# Nanobody recognition of a DUF6303 family protein

A tryptophan on a loop is the most distinctive residue of this site on a DUF6303 family protein, a surface formed mostly by β-strands. The binder is a 124-residue nanobody.

Target sequence: MTTYRVVLAQGPRGNWRLFVALPGRVADWPTEEFAGTAIPSVSARAAALGRLGYRLAAGAFWGWDEDSDTAGGVILLAGAEVQPA

Starting nanobody: QVKLEESGGGLVQAGGSLRLSCAASERTFSRHSMAWFRQAPGAEREFVAVITRRGIITYYADSVKGRFTISRDNAKVTVYLQMNNLKREDTAVYFCAVRGDIDDDNILSGFGYWGQGTQVTVSS

Predicted structure:
């Protein structure tokens, strides 16, 4: 079964979004947005993946990293392996 | 002016390997995601691989997954692309990129700093 990467990313206004990285144009990647600024729970991420047609791969877990915005602030990211549901 | 210098491109036979390097002149780029993109003649530039600041998250275009490995050395402010089992469809100019502005929703749309590219040519 082919697996893909899902990324959960904090936007510049603190908004969270989730996308599945696929071949082709980035603009066409399946994406879900979350309300509010709280880190989405594992179950909320799974529900969003389900709406996109994906599920976490067996044994997958979320790994966290960070990036910087132009003002030097921290942007949080998380990634995991997914597969078509 | 930010400078990204790619190296390691060249001519290689199918099934062979190359390792691309990209050194950044700005030390602060060690705090940002870095990526490789490629562009074949007449095609749109396409995503190849990205690595986050600390290297904990990597992801790849499906066409290179399992064959290419992105890595970074933050002390040298350098990103690498190890390319194994090269195929003719991998022929392209490969560009290093660094995330500049995270101003909108897509991790890949925020790459504002680009190298000039290095040619990779895979012969059959």
């Amino acid at each position: 079964m082919t697996t893909y990467r899902v990324v959960l990313a904090q936007g510049p206004r603190g908004n969270w979004r989730l996308f599945v990285a696929l071949p082709g144009r980035v603009a066409d990647w399946p994406t879900e947005e979350f309300a509010g600024t709280a880190i989405p729970s594992v179950s909320a991420r799974a529900a969003a993946l389900g709406r996109l047609g994906y599920r976490l791969a067996a044994g997958a877990f979320w790994g966290w990293d960070e990036d910087s915005d132009t003002a030097g602030g921290v942007i949080l990211l998380a990634g995991a392996e997914v597969q078509p549901a | 002016q930010v400078k990204l210098e790619e190296s390691g491109g060249g001519l290689v036979q199918a099934g062979g390997s190359l390792r691309l390097s990209c050194a950044a002149s700005e030390r602060t780029f060690s705090r940002h995601s870095m990526a490789w993109f490629r562009q074949a003649p007449g095609a749109e530039r396409e995503f190849v691989a990205v690595i986050t600041r600390r290297g904990i998250i990597t992801y790849y275009a499906d066409s290179v997954k399992g064959r290419f490995t992105i890595s970074r050395d933050n002390a040298k402010v350098t990103v690498y692309l190890q390319m194994n089992n090269l195929k003719r469809e991998d022929t392209a100019v490969y560009f290093c990129a660094v995330r500049g502005d995270i101003d909108d929703d897509n991790i890949l749309s925020g790459f504002g700093y680009w190298g000039q590219g290095t040619q990779v040519t895979v012969s059959s």

Numbering runs sequentially along each chain, not by an antibody scheme. All mutations are in the nanobody's binding loops, CDR1 to CDR3. Every structure and binding effect here is computed, not measured in a laboratory.

Design 1. The starting nanobody receives R31→K in CDR1 and T58→A in CDR2. It has no reliable placement on the target, so the partners of the old residues are unknown. Predicted binding is reduced. The mutant's placement is also uncertain, and both mutations are dropped.

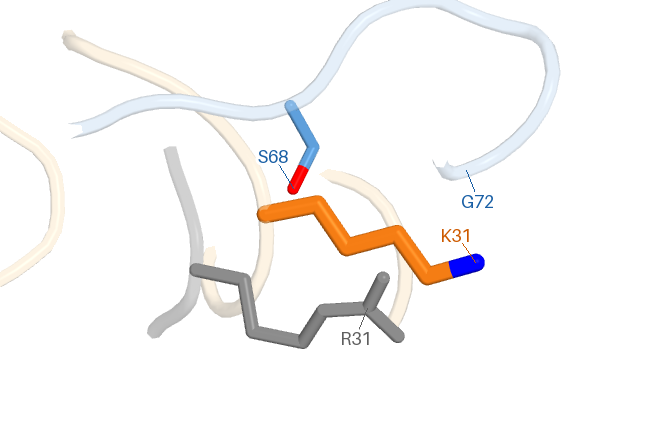
R31→K near target S68 and G72, with the old side chain gray, the new one orange and target residues blue. Here and below, any dashes link polar atoms that lie close in one sampled model; a bond that most other predictions lack is treated as absent in the text.

Design 2. I57→T and Y59→R make CDR2 more polar, replacing residues with no established contacts. The pair is predicted to be damaging and is set aside. Lost hydrophobic surface may matter, but there is no dependable complex to support that idea.

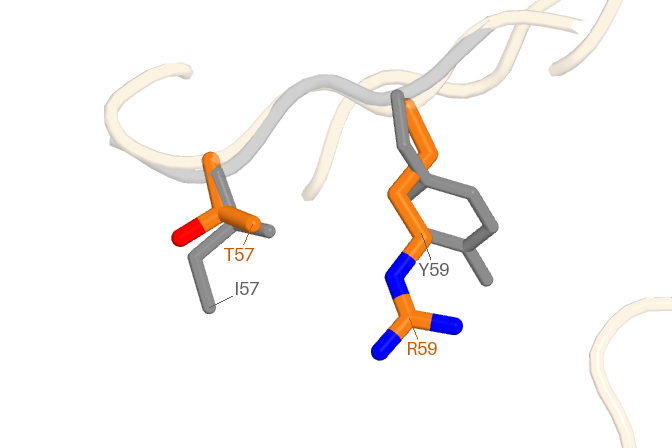
Y59→R and I57→T, with the old binder laid onto the new pose and no target residue close enough to draw.

Design 3. I56→V shortens a CDR2 side chain, whose partners are unknown, by one carbon. Predicted binding is essentially unchanged. The binding mode remains unresolved, and isoleucine stays.

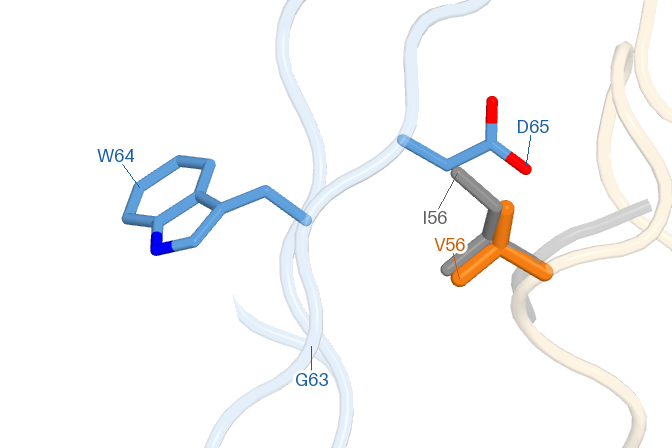
I56→V beside target G63, W64 and D65.

Design 4. In CDR3, D103→K reverses a charge and I107→V trims a hydrophobic side chain. Neither old residue can be assigned a partner. The mutations are predicted to be tolerated, but they bring no clear gain or settled pose and are not kept.

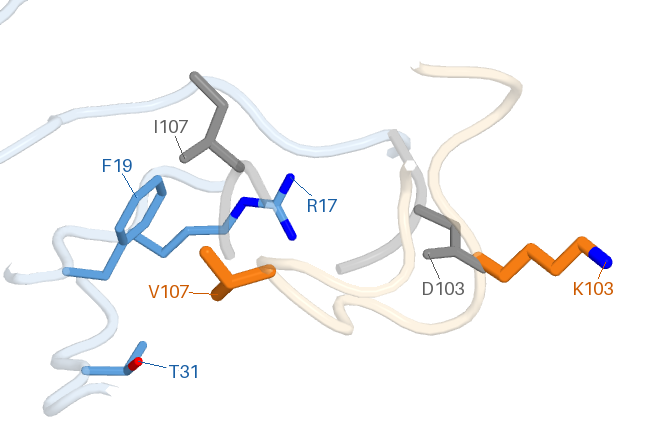
I107→V and D103→K near target R17, F19 and T31, with the old binder laid onto the new pose.

Design 5. I57→Y in CDR2 and G100→H in CDR3 put rings at positions whose contacts are undefined. By the model, this nanobody is less likely to bind. The added bulk may be hard to accommodate, though the placement is too doubtful to tell. Both are discarded.

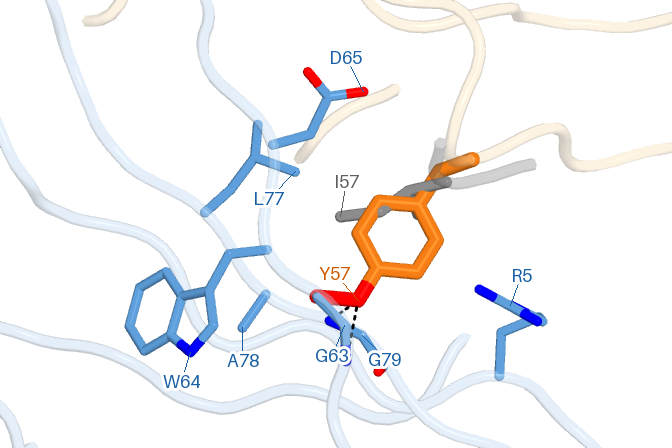
I57→Y among target R5, D65, L77, A78 and G79.

Design 6. D104→E and L108→F enlarge two CDR3 residues that have no known partners, keeping one acidic and the other hydrophobic. Predicted binding is about the same, and the complex is still ill defined. The starting nanobody remains the best design so far.

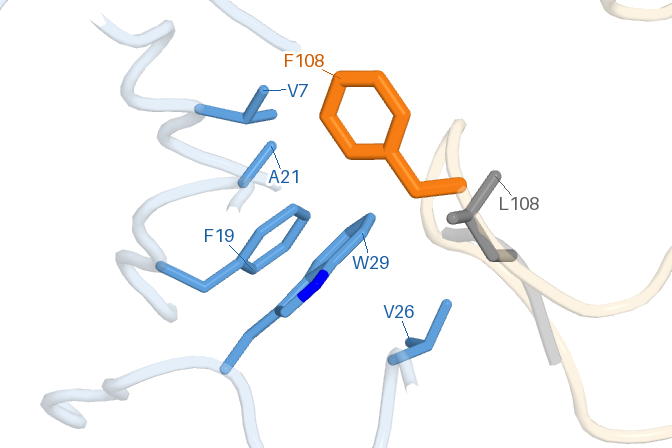
L108→F near target V7, F19, A21, V26 and W29.

Design 7. R53→S replaces a long, positive CDR2 side chain of unknown contacts with a small polar one. Predicted binding is greatly improved, making this the best design so far. The nanobody now has a credible pose against an acidic target strand. Its S53 hydrogen-bonds to target D65, D67 and the E66 backbone, and also meets D67 through packing and its own backbone. Serine plausibly suits a close approach to this strand, although that does not show that arginine is unsuitable in every setting.

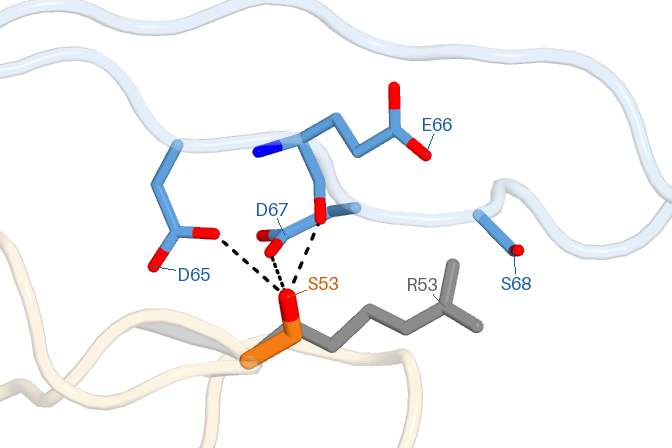
R53→S beside target D65, E66, D67 and S68.

Design 8. I56→K and I57→L alter adjacent CDR2 residues. Binder I56 lies against target G63, W64 and D65, with a backbone hydrogen bond to D65, while I57 rests on target D65, L77, A78 and G79. The pair is predicted to be damaging and is dropped. K56 keeps only the D65 contacts, and L57 trades target G79 for G63. The bond from binder S53 to target D65 also goes, as does binder D104's contact with target P12. Isoleucine's branched shape probably fits this patch better, though the two effects cannot be separated.

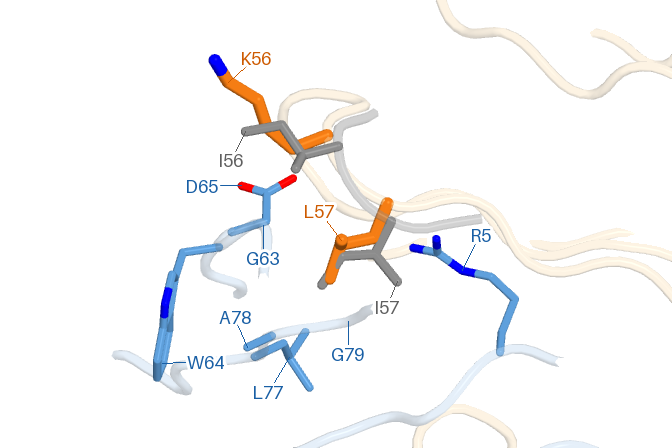
I57→L and I56→K among target G63, W64, D65, L77, A78 and G79.

Design 9. CDR1 takes R31→K and H32→I. Binder R31 pairs backbone to backbone with target S68, and H32 hydrogen-bonds to the S68 backbone while touching target S68 and D69. Predicted binding is reduced, so design 7 stands. K31 preserves the pairing, but I32 has no side-chain hydrogen-bonding group and contacts target T70 instead. CDR2 also loses bonds to target D65. These losses may outweigh new CDR3 packing against target P12 and F19.

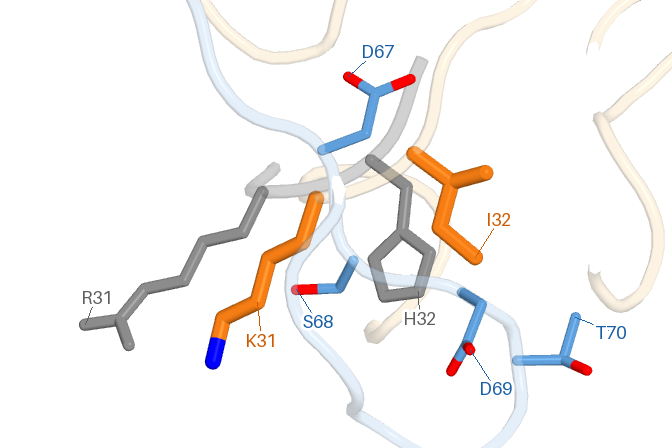
H32→I and R31→K beside target D67, S68, D69 and T70.

Design 10. R31→H and T58→V change residues that hydrogen-bond through their backbones, to target S68 and R5 respectively. The combination is predicted to be advantageous, and both are carried forward. The backbone bonds persist, and binder I107 in CDR3 now meets target W29. Covering that aromatic ring may help, but contacts at the mutated positions do not explain the gain.

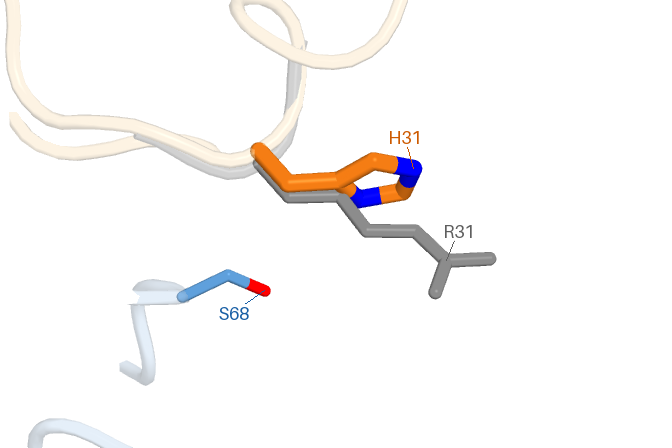
R31→H beside target S68.

Design 11. I56→V is made again, now where the isoleucine is seen to cover target G63, W64 and D65. This time the mutant is less likely to bind, by the model, and I56 is retained. Valine keeps the same partners and the backbone bond to D65, while binder F47 loses touch with target W29. A subtle shift in seating may be responsible, one that could have gone unnoticed in the unsettled complex of design 3.

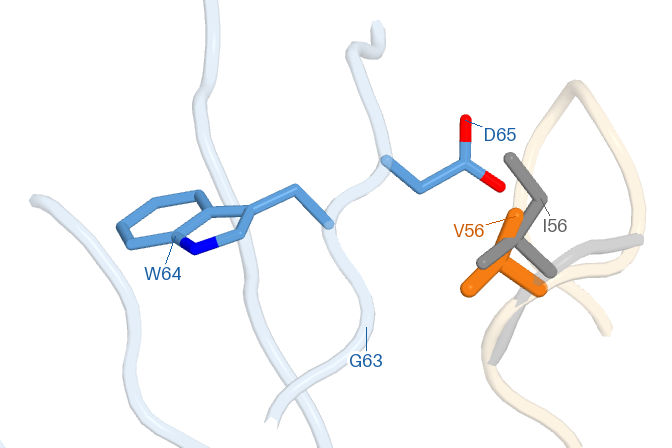
I56→V against target G63, W64 and D65.

Design 12. S33→T in CDR1 accompanies D105→S in CDR3. Binder S33 hydrogen-bonds to target D67 through both side chain and backbone, whereas D105 only grazes target F19. Predicted binding is reduced, and neither mutation is kept. T33 holds the same bonds and S105 settles against target R17 and F19. However, binder F47 and I107 leave target W29, and binder T52 leaves target L77. The local gain seems to cost hydrophobic packing elsewhere.

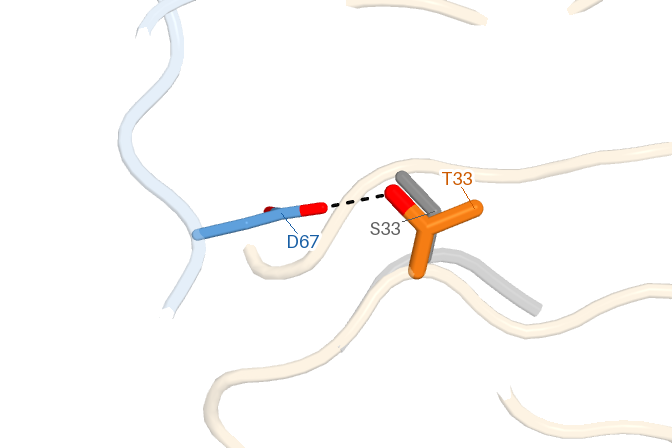
S33→T beside target D67.

Design 13. I56→L and I57→L move the branch point of each side chain. The first isoleucine covers target G63 to D65, and the second covers target D65 and L77 to G79. The exchange is predicted to be damaging, leaving design 10 the best design so far. L56 loses target G63 and W64, and L57 again trades G79 for G63. Binder Y59 and I107 come away from target W29, although CDR3 gains contacts with target T70 and F19. Since size and hydrophobicity hardly change, shape is the likely cause.

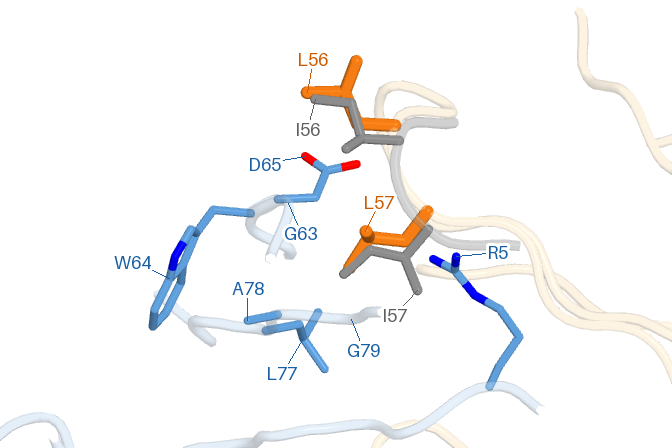
I57→L and I56→L among target G63, W64, D65, L77, A78 and G79.

Design 14. S53→R restores the original arginine, alongside G100→A in CDR3. Binder S53 hydrogen-bonds to target D67 and the E66 backbone, and G100 pairs with the backbone of target T70. Predicted binding is improved, and both mutations are adopted. R53 lies along target E66 and forms a salt bridge with it, while A100 keeps the T70 pairing. Binder R54 gives up a salt bridge to target D65 and bonds to the target's W64 backbone. Arginine's value at position 53 thus appears to depend on context. Alanine may stiffen CDR3, or the mutations of design 10 may support a pose in which arginine reaches E66, but neither idea is tested alone.

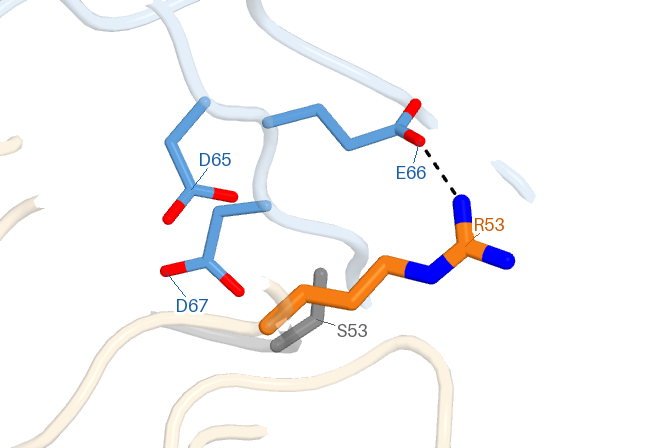
S53→R beside target D65, E66 and D67.

Design 15. R54→F and D105→M replace charged side chains with hydrophobic ones. Binder R54 bonds to the target's W64 backbone and contacts D65, while binder D105 touches target A9. By the model, the result is more likely to bind, and it becomes the best design so far. F54 lies across target D65 and E66, keeping a backbone bond to D65. M105 nestles among target G11, P12, N15, W16 and R17. New backbone hydrogen bonds join binder D104 and M105 to target R17, and binder R53 to target D65. Broader packing and these bonds probably contribute, though neither mutation can take sole credit.

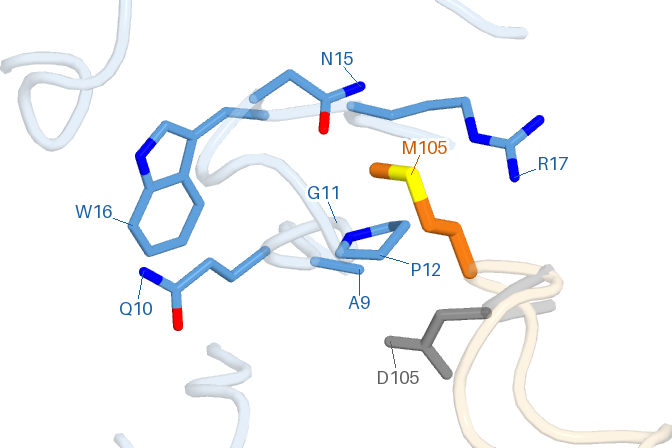
D105→M among target A9, G11, P12, N15, W16 and R17.

Design 16. S33→L enlarges the serine that hydrogen-bonds to target D67, and I57→V shortens the isoleucine seated on target V7, L77, A78 and G79. Predicted binding is sharply reduced, and both are rejected. L33 keeps its backbone bond but presses a nonpolar side chain against the acidic D67, while V57 only brushes its surroundings and no longer reaches target L77. The missing hydrogen bond, the looser packing or both could explain the fall.

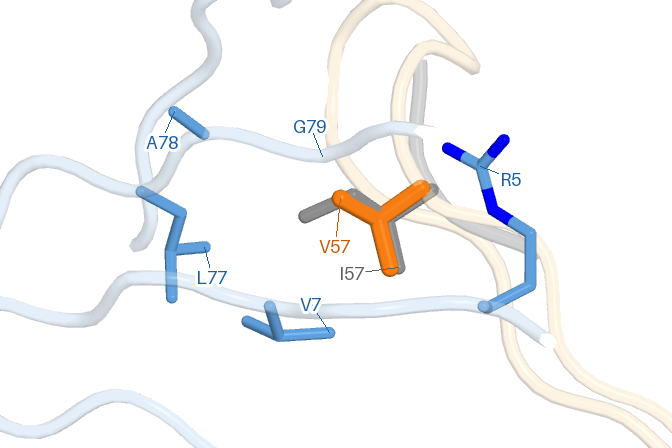
I57→V near target R5, V7, L77, A78 and G79.

Design 15 is the best overall, with a confidently modelled interface and predicted binding far better than at the start. It carries R31→H, R54→F, T58→V, G100→A and D105→M, with arginine back at position 53.

Final nanobody: QVKLEESGGGLVQAGGSLRLSCAASERTFSHHSMAWFRQAPGAEREFVAVITRFGIIVYYADSVKGRFTISRDNAKVTVYLQMNNLKREDTAVYFCAVRADIDDMNILSGFGYWGQGTQVTVSS

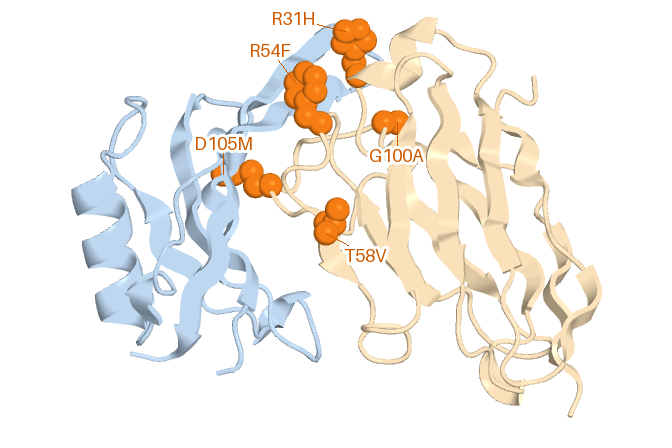
The whole final complex, with the target pale blue, the binder pale orange and side chains that differ from the start as orange spheres.

The predictions favor a binder that follows target D65 to T70 with hydrogen bonds. The backbones of binder positions 31, 33, 53 to 56 and 100 supply many of them, aided by the polar side chains of H32, S33 and T52. Binder R99 pairs with target D67, and binder R53 with target E66, although serine also serves at 53 in another context.

Around this polar core, the model favors closely fitted nonpolar packing. Binder F54 and I56 lie along the target strand, I57 covers target V7 and L77 to G79, and M105 sits against the turn around target P12. Binder Y59, I107 and L108 gather on target W29. Changes to avoid, on evidence mostly from paired mutations, are reshaping the isoleucines at binder positions 56 and 57, putting nonpolar side chains at 32 or 33, and gaining local contacts at the expense of packing around target W29.